Interviewer: The target is a carrier domain-containing protein from Vallitalea guaymasensis: MTDNNIKEQIVNLINTVKGINLKEEDYDEHLFSSKIDLSPRDLVYVFLKIEELFKTKIPEENIINEDFITINKITEIVSSVR

The starting design is an antibody Fv, with each chain numbered sequentially: VH: EVQLVESGGGLIQPGGSLRLSCAASGLTPSDLLSSWVRQAPGKGLEWVSVIVFVYITIYADSVKGRFTISRDNSKNTLYLQMNSLRAEDTAVYYCARYRNGGWSWGQGTLVTVSS VL: DIQMTQSPSSLSASVGDRVTITCQASQDINDRLNWYQQKPGKAPKLLIYDADNLKTGVPSRFSGSGSGTDFTFTISSLQPEDIATYYCQQDYGSHWTFGQGTRLEIK

Modelled complex:
């Protein structure tokens, strides 16, 4: 599975959760920024859904290092652990 | 069944500091979402702060800059560091954790800020 | 911030009565609305989460409904032990808010 395929699935998930249509310029946007505006509960839902979708466990190290914050960073995490 | 137990409450003078702790007494998977809620005597419930994972923190405007929420996953413990305390911070402080589509609450610890 | 308006502020009813409490959000919060019971001197107890899901161990006389901005909490047949203050709470936004509470008494 390529990084572009992984990213597309993550973007589709967030688009579905928020009812929006994110563009490539948004992929480094902070998920809590006014542009994306994920709530704390949305972020937890997205996190758990990504683990389900990619059949993986996101390492606690990535959470502690504050890596779960933008679409591009999340894609890097999933690509590294698939 | 996991129980949440708050501690660290007490009587403190205005301008002082306290640290509240919330310990979980059972095995818990990684808690992704944890919160502090307070209730002044005779008043309703007021959300204070939430932490997502161990680093995404959000605060009510009334406490922002004075209170810090944090979590130590190795001790399965949630903290609230309260600085520059004011009389209006007097309340019972509850911790809460989100699990399987719902919130679980501790029994609370009383903080009294008075001269 | 999303404001939550509960109605009524207080309510008096007889054992066996059907009791209804409403909660109105200042904006669409989907189903992210929880209902709590608080007895004097005790911590709040979650009864209903995400508008209409009964928490395990909560008696079936309690129920919730609604989505969007208008939510209803119902006790189908009031019992003496249901004397408490009831709160709605949204966890939809980044800042969470509670309704002001409804004090329920038995006549």
């Amino acid at each position: 599975m390529t990084d572009n395929n992984i990213k597309e699935q993550i973007v589709n998930l967030i688009n579905t959760v928020k009812g929006i249509n994110l563009k490539e310029e948004d992929y480094d946007e902070h998920l809590f920024s006014s542009k994306i505006d994920l709530s704390p509960r949305d972020l937890v839902y997205v996190f758990l859904k990504i683990e389900e979708l990619f059949k993986t466990k996101i390492p606690e190290e990535n959470i502690i290092n504050e890596d779960f914050i933008t679409i591009n960073k999340i894609t890097e995490i999933v690509s590294s652990v698939r | 069944e996991v129980q949440l137990v708050e501690s660290g409450g007490g009587l403190i003078q205005p301008g002082g500091s306290l640290r509240l702790s919330c310990a979980a007494s059972g095995l818990t998977p990684s808690d992704l979402l944890s919160s502090w809620v307070r209730q002044a005597p005779g008043k309703g419930l007021e959300w204070v702060s939430v932490i997502v994972f161990v680093y995404i923190t959000i605060y009510a405007d009334s406490v922002k800059g004075r209170f810090t929420i944090s979590r130590d996953n190795s001790k399965n413990t949630l903290y609230l560091q309260m600085n520059s305390l004011r009389a209006e911070d007097t309340a019972v402080y509850y911790c809460a954790r989100y699990r399987n589509g719902g919130w679980s609450w501790g029994q609370g610890t009383l903080v009294t800020v008075s001269s | 911030d999303i404001q939550m308006t509960q109605s009524p502020s207080s309510l008096s009813a007889s054992v066996g009565d059907r009791v209804t409490i409403t909660c109105q959000a200042s904006q669409d919060i989907n189903d992210r609305l929880n209902w709590y019971q608080q007895k004097p001197g005790k911590a709040p107890k979650l009864l209903i989460y995400d508008a209409d899901n009964l928490k395990t161990g909560v008696p079936s006389r309690f129920s919730g409904s609604g989505s969007g901005t208008d939510f209803t909490f119902t006790i189908s047949s009031l019992q003496p032990e249901d004397i408490a203050t009831y709160y709605c709470q949204q966890d939809y936004g980044s800042h969470w808010t509670f309704g002001q509470g409804t004090r329920l008494e038995i006549k």

How does it sit?

Designer: Every structure and outcome here is computed, and none is measured. Heavy Leu32, Leu33 and Phe53 cover a hydrophobic helical patch that includes the target's Leu43, Val44, Phe47 and Leu48. The target's Arg41 meets heavy Tyr98 and forms salt bridges with light Asp50 and Asp91.

Interviewer: The first candidate is light S94H, where the serine only grazes the target's Leu38, Ser39 and Pro40. Suppose I say this would impair recognition. True?

Designer: Not true; predicted recognition improves. The histidine rests against the target's Phe32 and Ser39 and hydrogen-bonds to Asp37 and the Leu38 backbone. Its longer reach and polar ring probably suit this loop. This candidate becomes the incumbent, the design to beat.

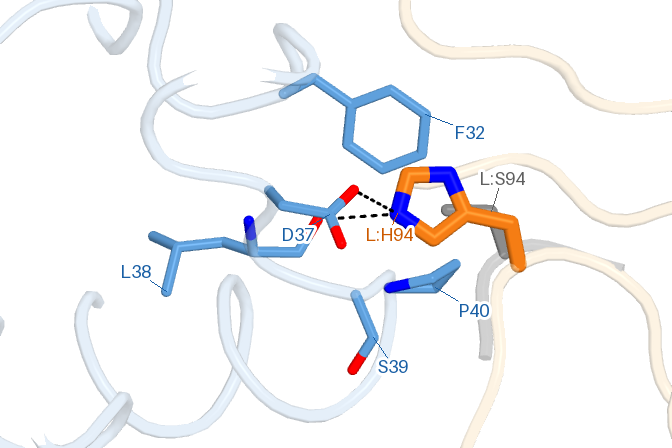
Light S94H beside the target's Phe32 and Asp37 to Pro40, with the old side chain gray, the new one orange and target residues blue. In every panel, a dashed line is a polar contact in that particular model; the description keeps to bonds found in a majority of the models.

Interviewer: Light D91Y replaces an aspartate that lies against the target's Arg41 in a salt bridge. Does it compromise recognition?

Designer: Yes, in the prediction it does. Tyrosine still touches Arg41, but the salt bridge goes, and heavy Tyr98 loses its hold on that arginine too. A bulky neutral ring seems a poor substitute for the charge. Asp91 stays.

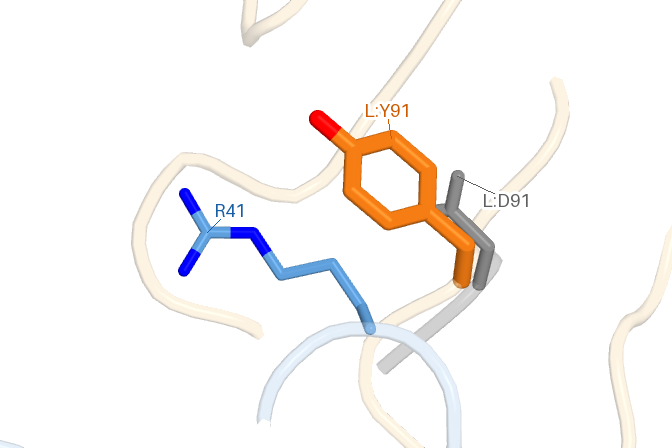
Light D91Y with the target's Arg41.

Interviewer: Light Arg32 touches the target's Arg41, positive against positive, and forms a salt bridge with Asp42. Does light R32E improve binding over the incumbent?

Designer: No, predicted binding is on a par. Glutamate bridges to Arg41 but sits near the negative Asp42. Attraction and repulsion trade partners and plausibly cancel. The incumbent stands.

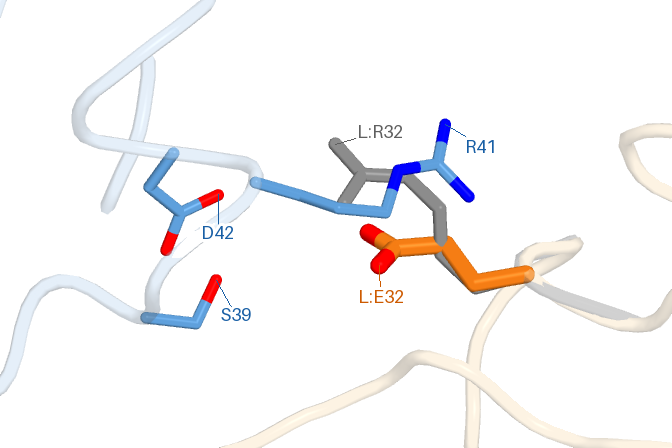
Light R32E with the target's Ser39, Arg41 and Asp42.

Interviewer: Heavy Ser30 has no steady contact with the target. How should heavy S30R rank against the incumbent?

Designer: Above it, by prediction. Arginine lies against the target's Phe47, forms a salt bridge with Glu51 and hydrogen-bonds to the Ile58 backbone, while heavy Ile56 picks up Leu43. These gains apparently outweigh the like charge of the target's nearby Lys57. The incumbent now carries heavy S30R and light S94H.

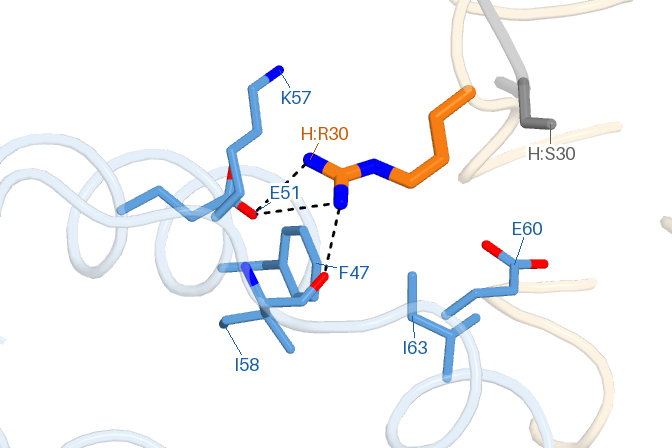
Heavy S30R with the target's Phe47, Glu51, Lys57, Ile58, Glu60 and Ile63.

Interviewer: Light H94Y replaces the histidine that touches the target's Phe32 and Ser39 and bonds to Asp37 and Leu38. It would impair recognition: true?

Designer: True, recognition is predicted to suffer. Tyrosine keeps only the Phe32 contact, and heavy Ile56 loses Leu43. The longer ring may place its polar group badly for the bonds histidine makes. His94 stays.

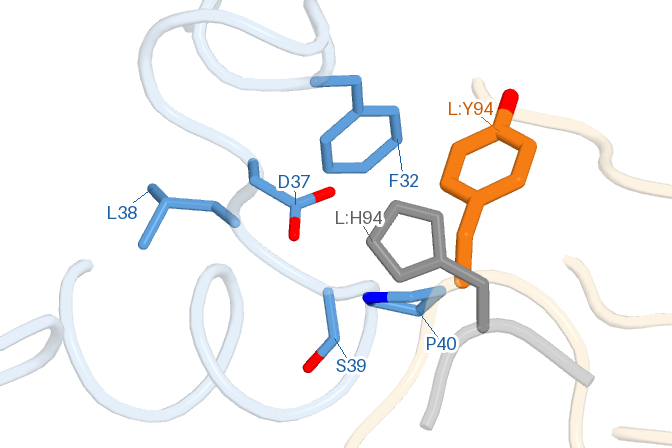
Light H94Y with the target's Phe32 and Asp37 to Pro40.

Interviewer: Heavy Val52 nestles against the target's Pro40 and Leu43. Does heavy V52F compromise recognition?

Designer: Yes, modelled recognition weakens. Phenylalanine touches the target's Leu43, Val44 and Phe68, but heavy Val54 loses Ile64, heavy Tyr55 loses Ile63, and heavy Asn73 loses its hydrogen bond to Glu60. Despite some new contacts elsewhere, the extra bulk probably unsettles the loop. Val52 stays.

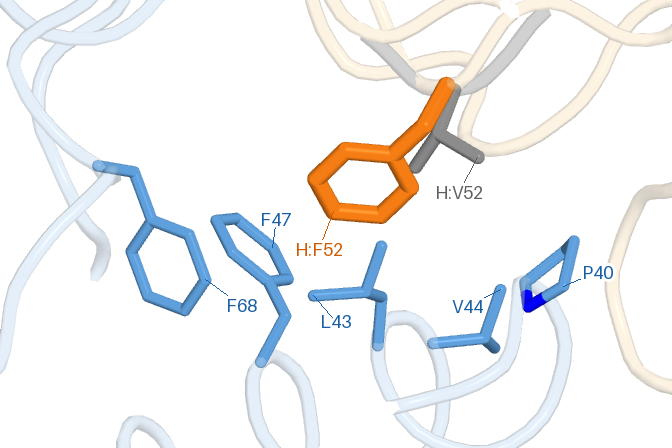
Heavy V52F with the target's Pro40, Leu43, Val44, Phe47 and Phe68.

Interviewer: Light H94F again replaces the histidine bonded to the target's Asp37 and Leu38. Is binding better than the incumbent's?

Designer: No, predicted binding declines. Phenylalanine touches the target's Phe32 and the whole stretch from Asp37 to Pro40, but its ring cannot make those hydrogen bonds. Broad contact seems not to compensate, so the histidine remains.

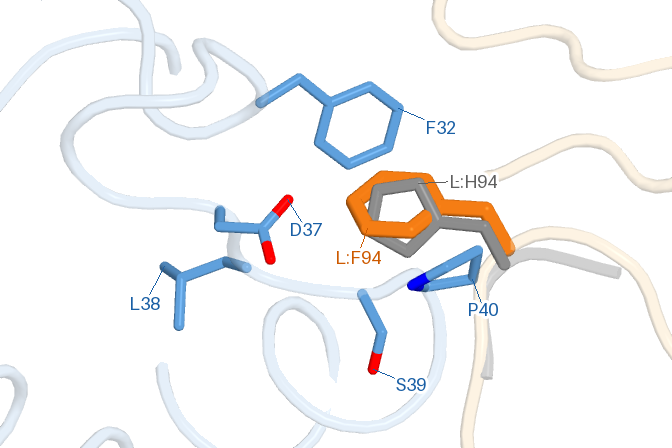
Light H94F with the target's Phe32 and Asp37 to Pro40.

Interviewer: Heavy V52K puts lysine where valine meets the target's Pro40 and Leu43. Where does it rank?

Designer: Far below the incumbent in predicted binding. Lysine keeps those contacts, adds the target's Phe32 and bonds to the Leu38 backbone. However, heavy Leu32 loses Leu48, and heavy Tyr55 loses Ile63 and its bond to the Phe68 backbone. Like phenylalanine, lysine may be too large, and burying its charge in hydrophobic surroundings probably adds to the cost. The valine remains.

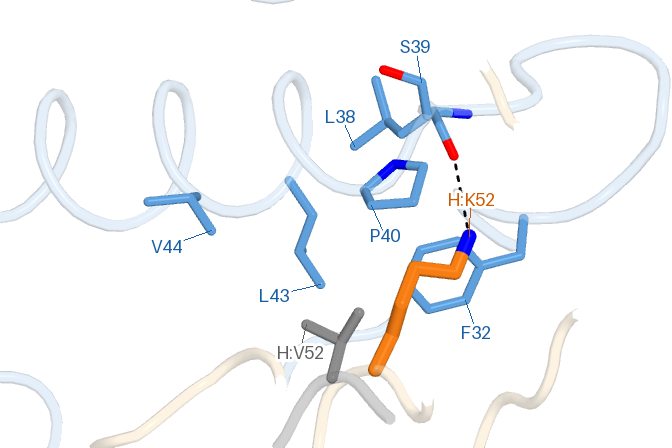
Heavy V52K with the target's Phe32, Leu38, Ser39, Pro40, Leu43 and Val44.

Interviewer: Light Gly93 just brushes the target's Ser39 and Pro40. Would it be true to say light G93W impairs recognition?

Designer: No, predicted recognition holds steady. Tryptophan makes the same faint contact, which suggests that its ring points away from the target. The edit is not kept.

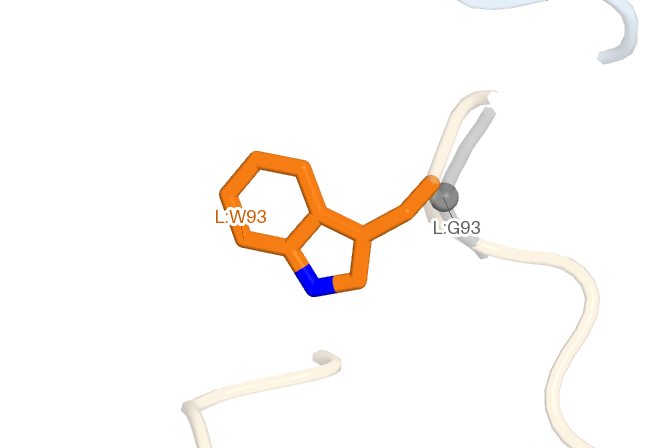
Light G93W, with no target residue close enough to be drawn.

Interviewer: Does light G93Y, at that same glycine near the target's Ser39 and Pro40, compromise recognition?

Designer: No, computed recognition is essentially unaffected. Tyrosine also only skims them. Elsewhere heavy Leu33 gains Arg41 and heavy Ile56 loses Ile69. A large ring seems to find nothing to grip here, and the incumbent stands.

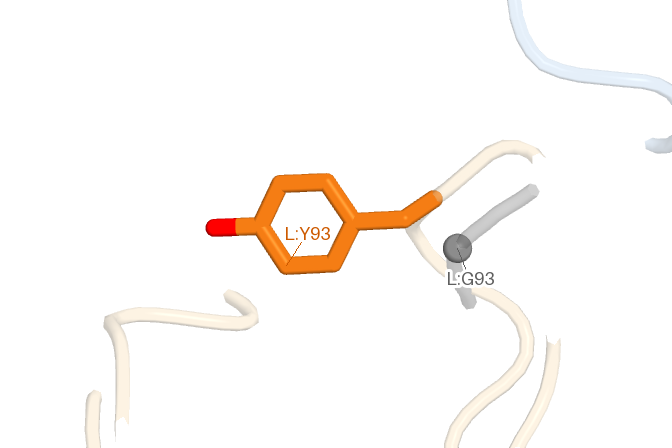
Light G93Y, with no target residue within drawing range.

Interviewer: The next candidate pairs heavy F53L with light G93N. The phenylalanine touches the target's Leu43, Phe47, Ile63 and Phe68, and the glycine is at the fringe of Ser39 and Pro40. Does binding improve?

Designer: No, it is predicted to decline. Leucine loses the target's Ile63, while asparagine gains a hydrogen bond to Asp37. Heavy Val54 also loses Ile64, and heavy Tyr55 its bond to the Phe68 backbone. Leucine may underfill the hydrophobic site, but neither edit appears alone, so the cause is uncertain. Neither is kept.

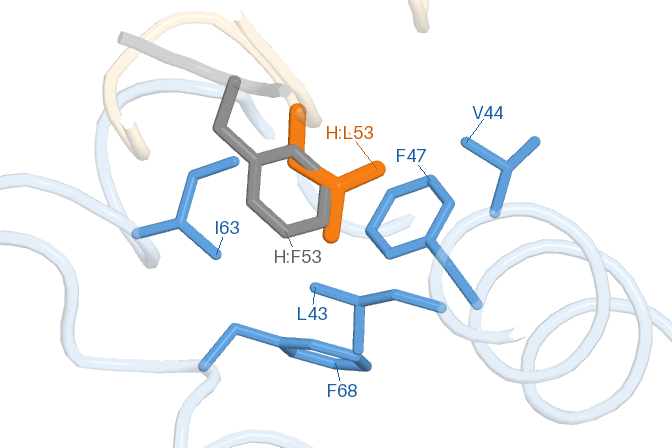
Heavy F53L with the target's Leu43, Val44, Phe47, Ile63 and Phe68.

Interviewer: Heavy Leu32 sits against the target's Val44, Phe47 and Leu48. How does heavy L32V rank?

Designer: Below the incumbent, as modelled. Valine no longer reaches Leu48, heavy Arg30 loses Phe47, and heavy Ile56 loses Leu43 and Ile69. Leucine's extra length probably helps seat the heavy chain on this helix, and Leu32 stays.

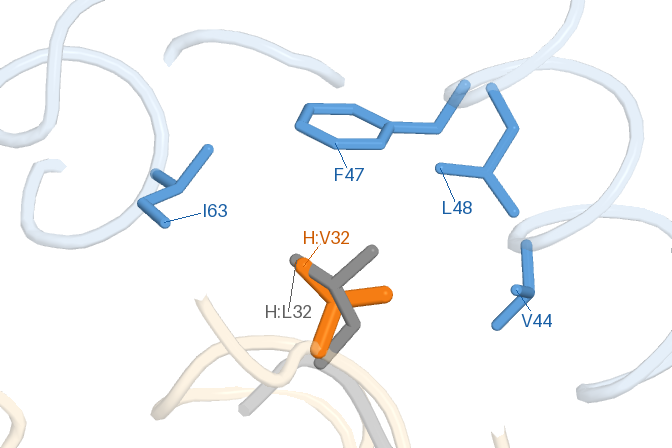
Heavy L32V with the target's Val44, Phe47, Leu48 and Ile63.

Interviewer: Now heavy I58E comes with light R32E. The isoleucine touches the target's Phe32 and Pro40, and the arginine lies against the like-charged Arg41. The pair would impair recognition: true?

Designer: Not true; recognition is predicted to improve. Light Glu32 forms a salt bridge with Arg41, though it sits near Asp42. Heavy Glu58 keeps only Phe32, while heavy Leu33 and Val50 pick up Pro40, and Leu33 also reaches Arg41. R32E alone is level on an earlier incumbent, so the gain may come from I58E or the combination; the contacts don't settle it. Both edits join the incumbent.

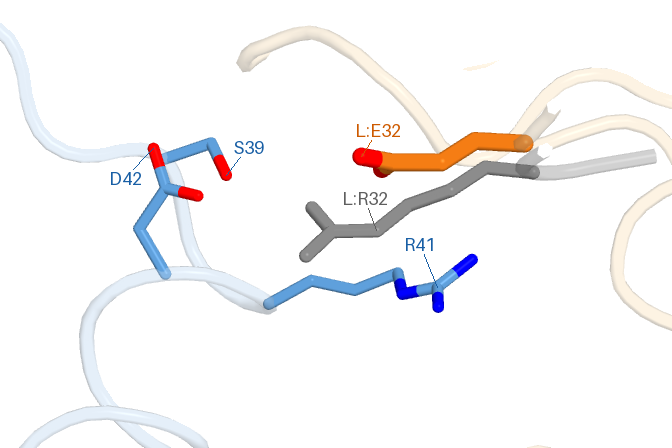
Light R32E, here paired with heavy I58E, beside the target's Ser39, Arg41 and Asp42.

Interviewer: In this incumbent, light His94 touches the target's Phe32, Leu38 and Ser39 and bonds to Asp37 and the Leu38 backbone. Does light H94Y compromise recognition here?

Designer: Yes, predicted recognition drops. Tyrosine keeps the Leu38 backbone bond and touches Ser39 and Pro40, but loses Asp37 and Phe32. Heavy Val54 also loses a backbone bond with the target's Ile63. Every ring replacing this histidine lacks the Asp37 bond, which suggests that bond matters. His94 stays.

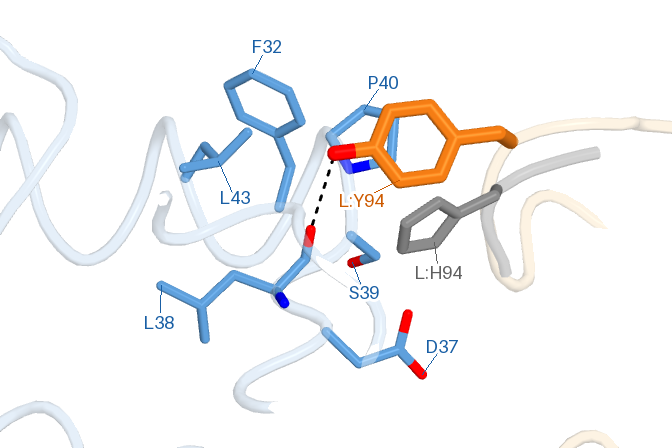
Light H94Y with the target's Phe32, Asp37 to Pro40, and Leu43.

Interviewer: Heavy Tyr98 leans on the target's Arg41 and hydrogen-bonds to it. Does heavy Y98N improve binding over the incumbent?

Designer: No, computed binding declines. Asparagine makes no lasting contact, and heavy Leu33 loses Pro40 and Arg41. It is polar but probably too short to reach the arginine. Tyr98 stays.

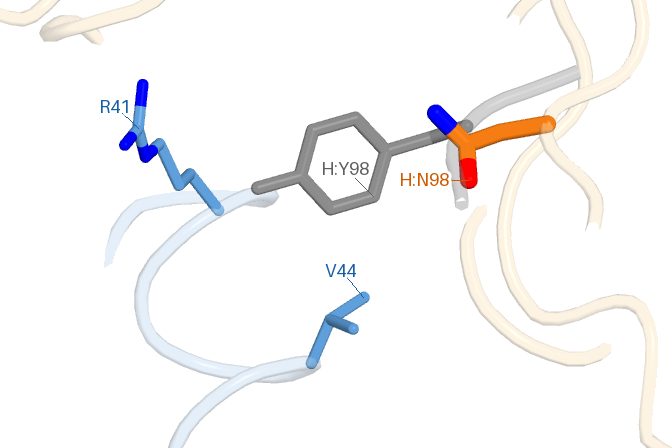
Heavy Y98N with the target's Arg41 and Val44.

Interviewer: Which design is best overall?

Designer: The one with heavy S30R and I58E plus light R32E and S94H. Its predicted binding is far better than the start's, and its interface is modelled with confidence. Its sequences are: VH: EVQLVESGGGLIQPGGSLRLSCAASGLTPRDLLSSWVRQAPGKGLEWVSVIVFVYITEYADSVKGRFTISRDNSKNTLYLQMNSLRAEDTAVYYCARYRNGGWSWGQGTLVTVSS VL: DIQMTQSPSSLSASVGDRVTITCQASQDINDELNWYQQKPGKAPKLLIYDADNLKTGVPSRFSGSGSGTDFTFTISSLQPEDIATYYCQQDYGHHWTFGQGTRLEIK

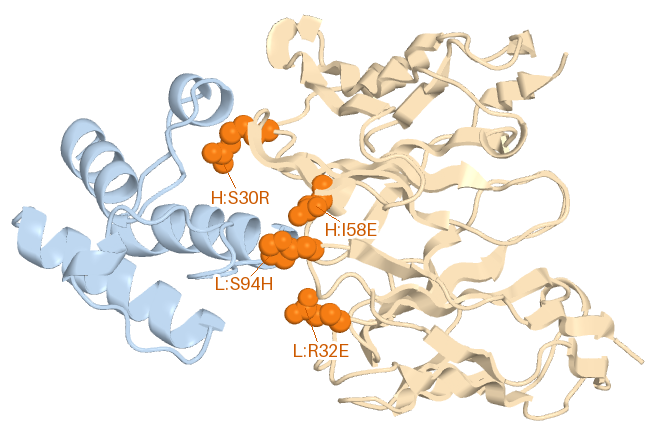
The whole final complex, with the target pale blue, the binder pale orange and side chains that differ from the start as orange spheres.

Interviewer: What does this target want from a binder?

Designer: The predictions favor a snug hydrophobic fit on its helices, with leucine at heavy 32, a compact valine at heavy 52 and, less certainly, phenylalanine at heavy 53. Heavy Tyr55 extends that contact along the target's Asn62 to Ile69. Around the target's Arg41, they favor light Asp91 and heavy Tyr98, alongside light Asp50. At the edges, they favor histidine at light 94 to bond with Asp37, and arginine at heavy 30 to reach Glu51. Glutamates at heavy 58 and light 32 are favored as a pair.

They disfavor bulk or positive charge at heavy 52, shorter side chains at heavy 32 or 98, and tyrosine in place of the charge at light 91. Phenylalanine and tyrosine are also best avoided at light 94, and large rings at light 93 bring no predicted gain.